# Reading mutations in a minibinder against an AIG2-like protein

The target is an AIG2-like family protein from Mucilaginibacter: MILFAYAGNMNVDEFAKLVPSAKKIGVAKLPAYNFIFNTTAPDESSKANVVKSLEPAAVVWGILIEIDDNERDHFFNPDPVTNDLKLEPVNCLTHDGTTYHAEVFTAKPHAVNTHLLPYDWYHARIIKLAKDAELPVAYIRQIAAMAFKTDPDEERRARRMKKFGL

The starting design is an 88-residue minibinder: MVEIDVKKQSLAELKAAVSRLALLIMFYVPGDLTGEEEDRFYAFIREAVSTKSKEEFAAVLRKHFPDASSSSGSVYSAGSGELVRFKL

Predicted starting complex, target first:
């Protein structure tokens, strides 16, 4: 399978610790989708999601990761009733104009909450990953302008900032 | 929190719980585990998803988390809360 990664899974080396067959193909865009922080997390915050947009010029940037089909079936095809995420088929384009038939994790409707903000360390982590992946500067500025809140748990905030080099 | 109870769950349910644990670690609680804790959980998850019987699953669980054999099982926490409960 080919996975389109737009959030925490944009670090292929960390992702490969769980999914050993993971290999980066390259930077790609997902047309007609918006990046948004609306996946409910258990800590009173939101995490990243992508939602289909009526604006055909809307785009999400990320990376394509190749994964062996047997590892896909083991890790990413669990009981759909208990998971907050689903895999959705999409078409992505690399810089050279090649189209890839990929899959993307999106939040199921019950896991969406548009009233939650991401924590400051998570927002900063997404920006760092996007910079490290060499996503377009204008896209990174768009994400940087999105709202977030300070994590009120000072120990969690400090620990996560340190772990992610923020 | 993820519940993994070998006596109460079918192999299919146990594997589904392991997949939920993988997604929770990757997407919802990033940075709450040390590198050593992550490596331990990832090794367990990779082996557990490939098991073909509850006996094999129990052996993998016991190999990576021997405290799961205690009468109360074992509970592992990640930052602000309970991550998983193991019970044999």
């Amino acid at each position: 399978m080919i996975l389109f990664a737009y959030a925490g899974n944009m670090n292929v080396d960390e992702f490969a610790k769980l999914v050993p067959s993971a290999k980066k193909i390259g930077v790609a865009k997902l047309p007609a989708y918006n990046f948004i922080f609306n996946t409910t997390a258990p800590d009173e915050s939101s995490k990243a999601n992508v939602v289909k947009s009526l604006e055909p010029a809307a785009v999400v940037w990320g990376i394509l990761i190749e994964i062996d089909d047997n590892e896909r079936d083991h890790f990413f095809n669990p009981d759909p009733v208990t998971n907050d995420l689903k895999l959705e088929p999409v078409n992505c384009l690399t810089h050279d104009g090649t189209t890839y038939h990929a899959e993307v994790f999106t939040a199921k409707p019950h896991a969406v909450n548009t009233h939650l903000l991401p924590y400051d360390w998570y927002h900063a982590r997404i920006i760092k990953l996007a910079k490290d992946a060499e996503l377009p500067v204008a896209y990174i500025r768009q994400i940087a302008a999105m709202a977030f809140k300070t994590d009120p748990d000072e120990e969690r905030r400090a620990r996560r900032m340190k772990k992610f080099g923020l | 929190m993820v519940e993994i109870d070998v006596k109460k769950q079918s192999l299919a349910e146990l594997k589904a719980a392991v997949s939920r644990l993988a997604l929770l670690i990757m997407f919802y609680v990033p940075g709450d585990l040390t590198g050593e804790e992550e490596d331990r959980f990832y090794a367990f998850i990779r082996e557990a998803v490939s098991t073909k019987s509850k006996e094999e699953f129990a052996a993998v669980l016991r190999k990576h988390f021997p405290d799961a054999s205690s009468s109360s099982g074992s509970v592992y926490s990640a930052g602000s809360g309970e991550l998983v409960r193991f019970k044999l």

The binder lays two helices across the site. Helix 1 runs from target Thr82, past a hydrophobic patch around target Leu85 and Phe105, to the positively charged target residues Arg159, Arg160 and Lys163. Helix 2 covers target Lys17, Leu18, His74 and Phe75.

Every verdict on binding here, like every structure, is computed rather than measured. Each mutant is made from the best design so far and compared with it, and mutations always refer to the binder.

## p.Tyr28His and p.Tyr42Phe

Is p.Tyr28His with p.Tyr42Phe harmful or helpful?

Result: Neither, by prediction, so the starting design stays. On helix 1, binder Tyr28 rests against target Thr39, Ala41 and Leu85, whereas histidine touches target Asp84 and hydrogen-bonds to the backbone of target Thr40. On helix 2, binder Phe42 keeps target Leu18 but loses target Lys17. Gains and losses may cancel.

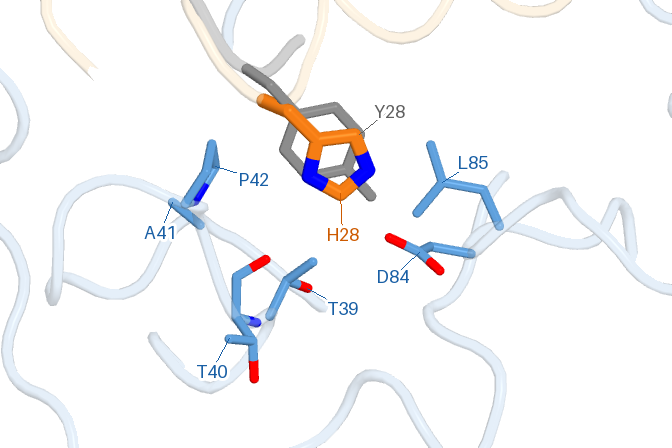
The p.Tyr28His site, with the old side chain gray, the new one orange, and target residues including Thr40, Asp84 and Leu85 blue. These views use one predicted model apiece and draw its polar contacts as dashes; the text counts only contacts that most of the models share.

## p.Asp32Gln and p.Val49Ser

Where does the mutant with p.Asp32Gln and p.Val49Ser land relative to the best design so far?

Result: Below it, in the prediction. Binder Asp32, ending helix 1, forms salt bridges with target Arg159 and Arg160, while binder Val49 on helix 2 lies against target His74 and Phe75. The mutant cannot be placed reliably, so lost charge and lost hydrophobic contact are only possible causes.

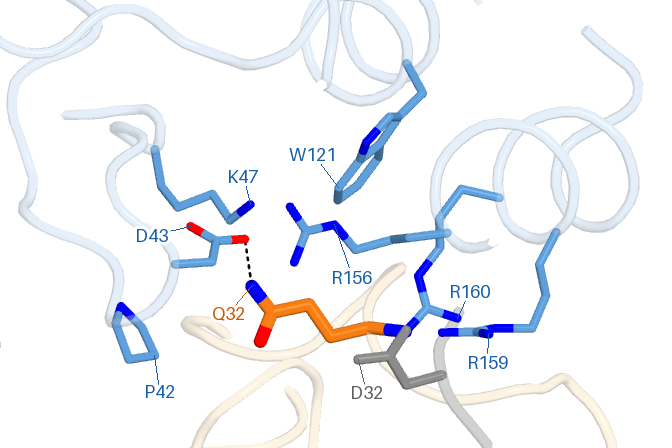
The p.Asp32Gln site with target Arg156, Arg159 and Arg160.

## p.Glu38Gln and p.Ser50Lys

Do p.Glu38Gln and p.Ser50Lys leave predicted binding better or worse?

Result: Better, and both helix 2 mutations carry forward. Binder Glu38 pairs with target Lys163, while glutamine hydrogen-bonds to target Glu14. A neutral amide may suit a spot flanked by opposite charges. Binder Ser50 grazes target His74 and lysine finds no steady partner, but neither mutation is tested alone.

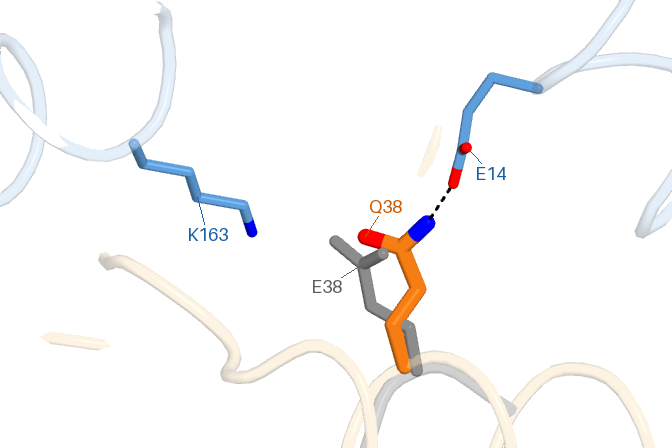
The p.Glu38Gln site with target Glu14 and Lys163.

## p.Asp32Trp and p.Arg46Asp

Are p.Asp32Trp and p.Arg46Asp harmful or helpful together?

Result: Very harmful, the prediction suggests. They remove binder Asp32's salt bridge to target Arg160, along with helix 2's Arg46, which hydrogen-bonds to the backbone of target Lys17 and touches target Leu18 and Pro20. Either loss could matter, but the mutant's placement is too uncertain to describe new contacts.

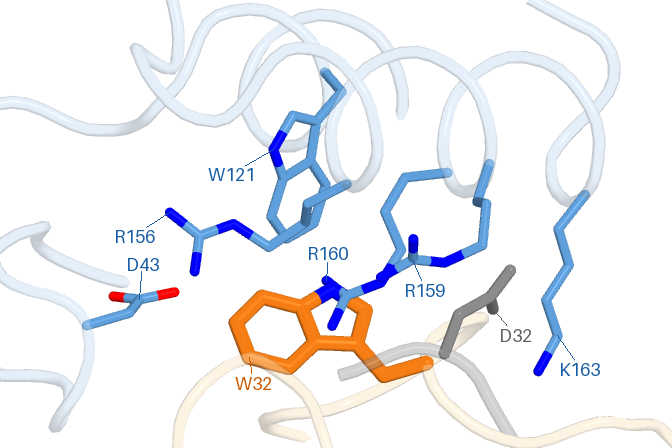
The p.Asp32Trp mutant laid onto the earlier design's pose, with target Arg159, Arg160 and Lys163.

## p.Tyr28Asn and p.Tyr42Phe

Where do p.Tyr28Asn and p.Tyr42Phe place the binder?

Result: On par in predicted binding, and neither is kept. Binder Asn28 gives up tyrosine's contact with target Thr39 and Leu85 and only brushes target Arg160 and Phe164. Binder Phe42 still covers target Lys17 and Leu18, suggesting that the hydroxyl there is dispensable.

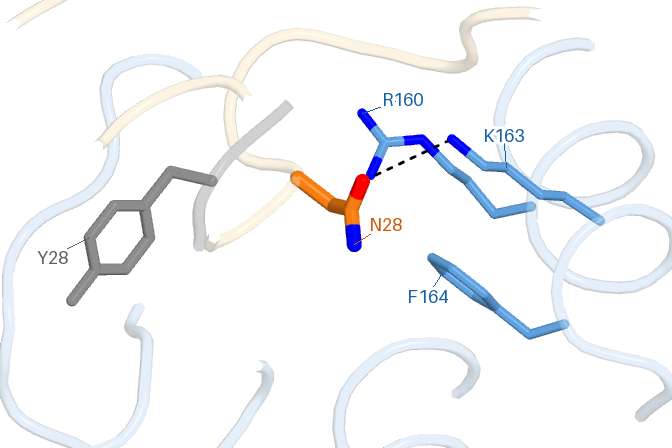
The p.Tyr28Asn site, with the old binder laid onto the new pose, beside target Arg160, Lys163 and Phe164.

## p.Leu23Glu and p.Val29Asp

Is binding expected to be better or worse with p.Leu23Glu and p.Val29Asp?

Result: Far better, and both helix 1 mutations carry forward. Binder Leu23 touches target Phe76 and Phe105. Glutamate instead lies along target Asn83, Asp84 and Leu85, hydrogen-bonding to the backbone at target Asp84 and Leu85. Backbone NH groups suit a carboxylate, which may outweigh repulsion from target Asp84.

Binder Asp29 meets target Phe164, where valine had no steady contact. Target Asp84 also gains a salt bridge with binder Arg20 and a hydrogen bond with binder Tyr28.

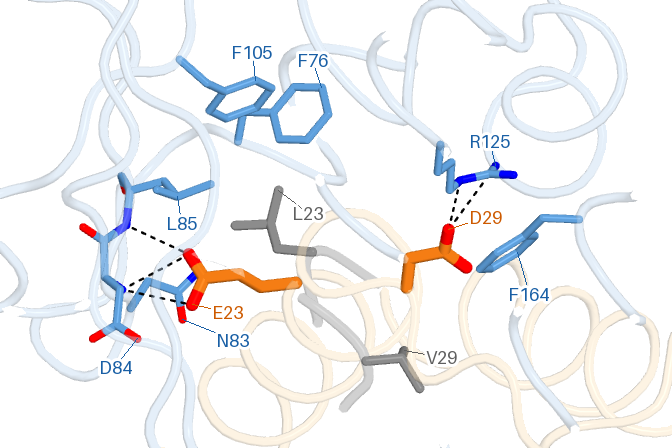
The p.Leu23Glu and p.Val29Asp sites with target Asn83, Asp84, Leu85, Phe105 and Phe164.

## p.Glu23His and p.Asp39Pro

Does p.Glu23His with p.Asp39Pro harm or help?

Result: It greatly harms predicted binding. Binder His23 touches target Phe105 without glutamate's backbone hydrogen bonds, and binder Arg20 loses its bridge to target Asp84. Proline removes binder Asp39's salt bridge with target Lys17 and may also distort helix 2.

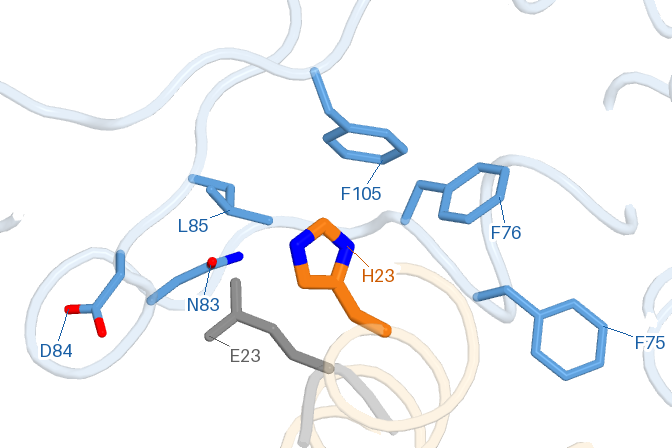
The p.Glu23His site with target Asp84, Leu85 and Phe105.

## p.Asp29Val and p.Pro30Ala

Where does the mutant with p.Asp29Val and p.Pro30Ala stand against the best design so far?

Result: Above it, as modelled, and it takes over. The restored binder Val29 gives up target Phe164 and just skims target Arg160, so aspartate appears unnecessary here. The backbone hydrogen bond at binder position 30 moves from target Arg160 to Lys163, while binder Tyr28's backbone picks up target Arg160. Removing proline may let the end of helix 1 settle differently, though its effect is not isolated.

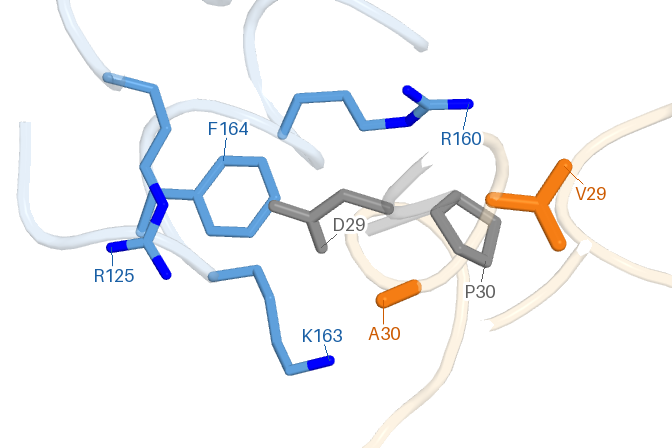
The p.Asp29Val and p.Pro30Ala sites with target Arg160, Lys163 and Phe164.

## p.Tyr28Thr and p.Asp39Arg

Do p.Tyr28Thr and p.Asp39Arg make modelled binding better or worse?

Result: Worse. Binder Tyr28 now nestles among target Thr39, Ala41, Pro42 and Lys47 and hydrogen-bonds to target Asp84, while the shorter threonine reaches only target Pro42. Reversing the charge of binder Asp39 also removes its bridge to target Lys17, so either mutation could be responsible.

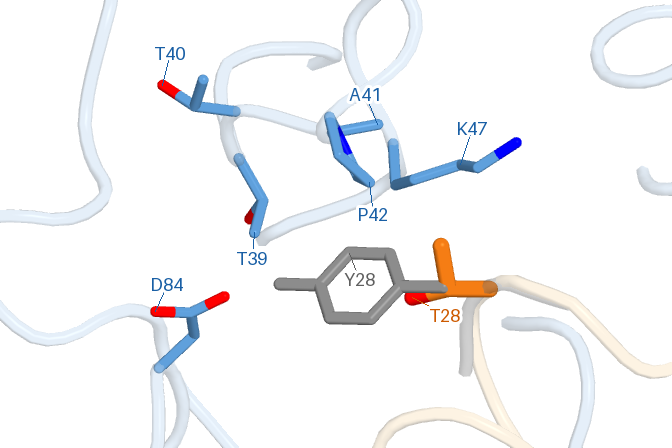
The p.Tyr28Thr site with target Thr39, Ala41, Pro42, Lys47 and Asp84.

## p.Arg20Ser and p.Gln38Arg

Is pairing p.Arg20Ser with p.Gln38Arg harmful or helpful?

Result: Very harmful, by computation. On helix 1, binder Ser20 hydrogen-bonds to target Thr82 and Asn83 in place of arginine's salt bridge to target Asp84. Binder Gln38 hydrogen-bonds to target Glu14 and Lys163, whereas arginine pairs with the glutamate but brings positive charge near the lysine. That repulsion may offset the new attraction.

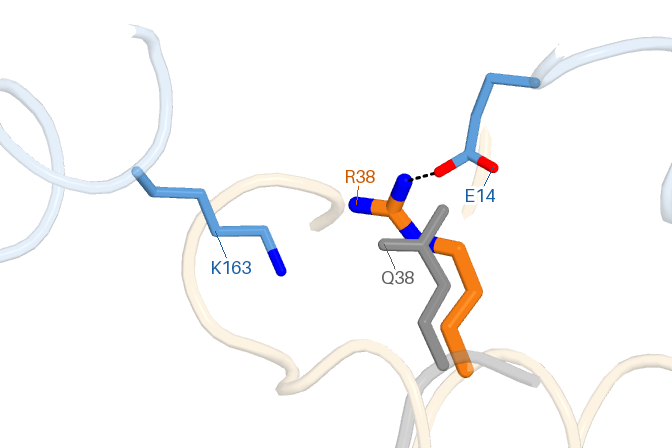
The p.Gln38Arg site with target Glu14 and Lys163.

## p.Thr51Val and p.Lys52Glu

Where does the mutant with p.Thr51Val and p.Lys52Glu land?

Result: About level in the prediction, so the best design so far stays. These binder loop positions make no lasting contact with the target before or after, which probably explains the indifference.

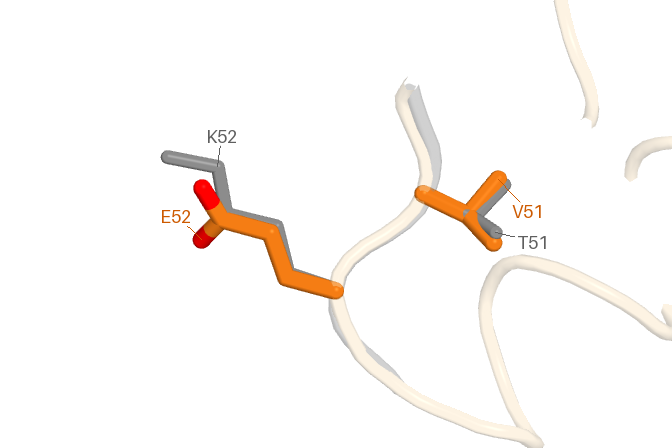
The p.Thr51Val and p.Lys52Glu sites, with no target residue near enough to draw.

## p.Gly31Asp and p.Tyr42Leu

Is computed binding better or worse with p.Gly31Asp and p.Tyr42Leu?

Result: Far worse. Binder Gly31, late in helix 1, hardly meets the target, while aspartate touches target Arg160 and Phe164 and bridges to target Lys163. However, binder Tyr28 loses its backbone bond to target Arg160, and binder Gln38 its bond to target Lys163, so the added side chain may displace its neighbours. Binder Leu42 retains target Lys17 and Leu18, leaving its role unclear.

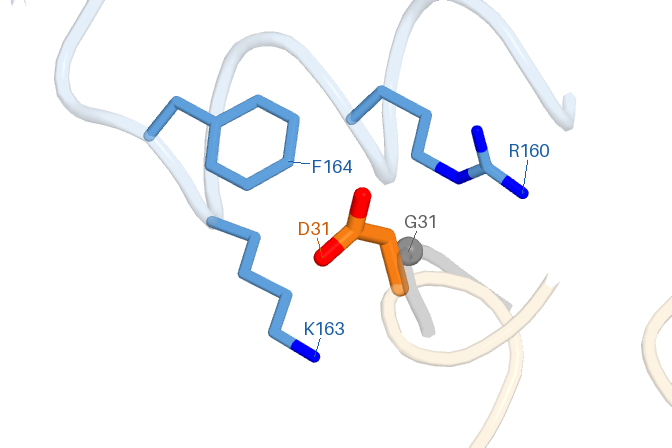
The p.Gly31Asp site with target Arg160, Lys163 and Phe164.

## p.Gly31Glu and p.Asp32Tyr

Are p.Gly31Glu and p.Asp32Tyr harmful or helpful?

Result: Strongly harmful, as predicted. Binder Glu31 leans on target Arg160, which glycine only grazes, and binder Tyr32 lies against target Arg156 and Arg160. Neither recreates aspartate's salt bridges to target Arg159 and Arg160. Negative charge seems to need precise placement here.

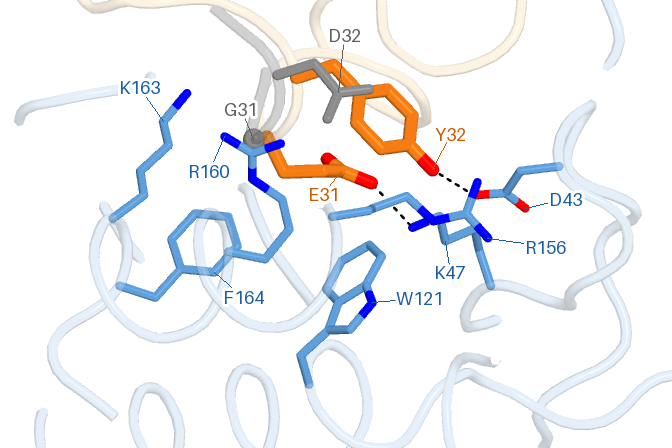
The p.Gly31Glu and p.Asp32Tyr sites with target Arg156, Arg160 and Lys163.

## p.Ala16Leu and p.Asp32Trp

Where do p.Ala16Leu and p.Asp32Trp put the binder relative to the best design so far?

Result: Far below it in predicted binding. On helix 1, binder Leu16 touches target Pro80, as alanine does. Binder Trp32 spreads over target Arg156, Arg159 and Arg160, and its backbone hydrogen-bonds to target Arg159. Aromatic contact appears a poor replacement for aspartate's charge pairing.

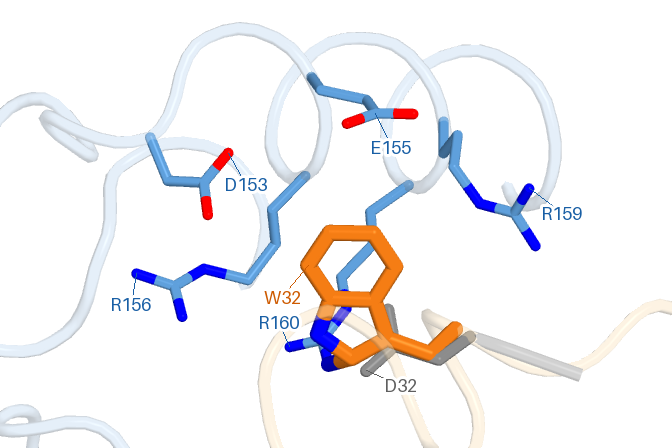
The p.Asp32Trp site with target Arg156, Arg159 and Arg160.

## p.Arg20Tyr and p.Tyr42Thr

Do p.Arg20Tyr and p.Tyr42Thr leave expected binding better or worse?

Result: Much worse. Binder Tyr20 rests on target Asn83 instead of bridging to target Asp84, which also loses packing with binder Glu23 and its hydrogen bond with binder Tyr28. Arginine may help organize this network. Binder Thr42 still reaches target Lys17 and Leu18, though it offers less surface than a ring.

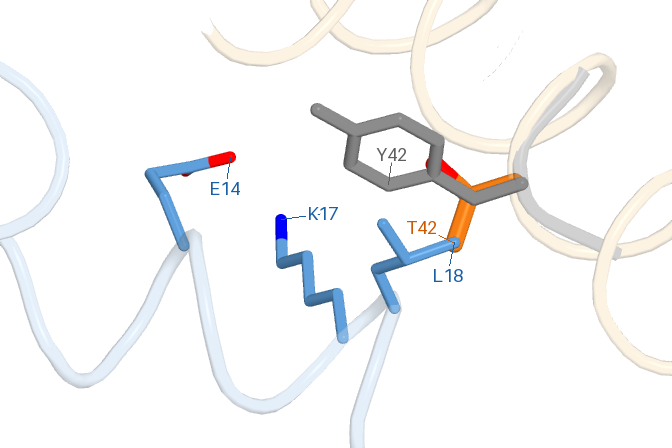
The p.Tyr42Thr site with target Glu14, Lys17 and Leu18.

## p.Tyr42Leu and p.Ile45Trp

Does p.Tyr42Leu with p.Ile45Trp harm or help?

Result: It harms modelled binding severely. Binder Leu42 keeps target Leu18 but loses target Lys17. A turn along helix 2, binder Ile45 touches target Leu18 and Phe75, while tryptophan retains only the latter. Its bulk may shift the binder, since helix 1 also loses contact with target Phe15 and Pro80.

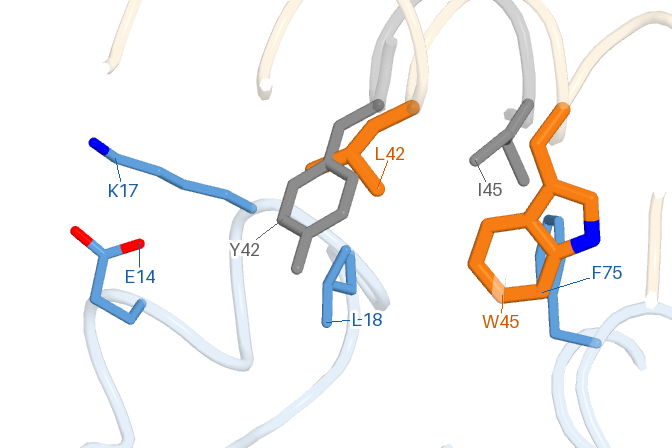
The p.Tyr42Leu and p.Ile45Trp sites with target Lys17, Leu18 and Phe75.

## p.Tyr28Leu and p.Tyr42Ile

How does the mutant with p.Tyr28Leu and p.Tyr42Ile rank against the best design so far?

Result: Below it, by prediction. Binder Leu28 only skims the surface that tyrosine occupies and has no hydroxyl for target Asp84. Binder Ile42 keeps target Lys17 and Leu18. The contacts point toward position 28, but the two effects cannot be separated.

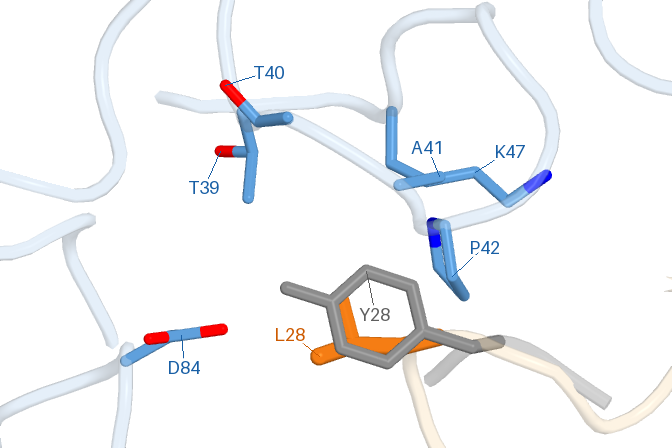
The p.Tyr28Leu site with target Thr39, Pro42, Lys47 and Asp84.

## p.Asp32Ala and p.Ser80Ala

Is predicted binding better or worse with p.Asp32Ala and p.Ser80Ala?

Result: Worse. Binder Ala32 makes a backbone hydrogen bond to target Arg159 but forfeits the salt bridges to target Arg159 and Arg160. Binder Ser80, in a loop, scarcely reaches target Arg159, and alanine there has no steady contact. The lost charge is the likelier cause.

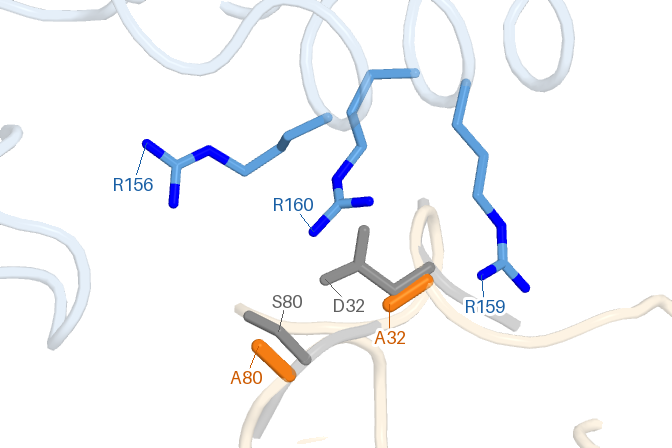
The p.Asp32Ala and p.Ser80Ala sites with target Arg156, Arg159 and Arg160.

## The final design and what the predictions favor

The overall best carries p.Leu23Glu, p.Pro30Ala, p.Glu38Gln and p.Ser50Lys. It is predicted to bind far better than the start, with a confidently modelled interface.

Its sequence is: MVEIDVKKQSLAELKAAVSRLAELIMFYVAGDLTGEEQDRFYAFIREAVKTKSKEEFAAVLRKHFPDASSSSGSVYSAGSGELVRFKL

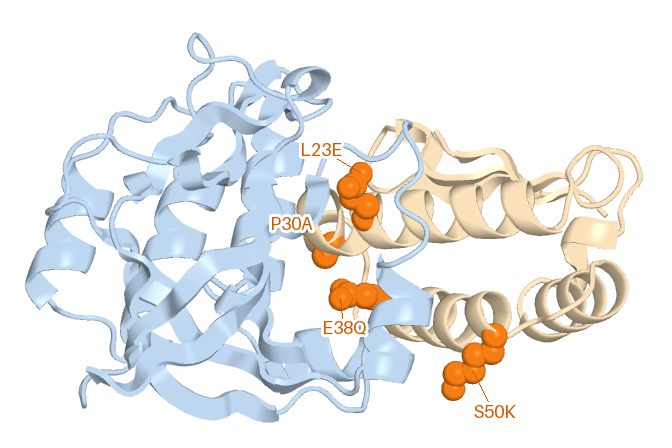
The final complex, with the target pale blue, the binder pale orange, and side chains that differ from the start as orange spheres.

Because the mutations come in pairs, preferences at single positions are inferences. On binder helix 1, the predictions favor Arg20 to pair with target Asp84, and Glu23 to accept hydrogen bonds from the neighbouring target backbone. Binder Met26 and Phe27, never varied, supply hydrophobic contact. Binder Tyr28 seems replaceable early but preferred once it bonds to target Asp84. Facing the target's basic patch, small residues at binder positions 30 and 31 followed by Asp32 fare best.

On binder helix 2, the predictions favor neutral, polar Gln38 between target Glu14 and Lys163, acidic Asp39 beside target Lys17, and an aromatic ring at position 42. Binder Ile45, Arg46 and Val49 complete the cover over target Leu18 and Phe75.

The predictions argue against removing the charges at binder positions 20, 23, 32, 39 and 46, putting an acid at 31 or arginine at 38, trading the ring at 42 for a smaller side chain, or placing tryptophan at 45 or serine at 49.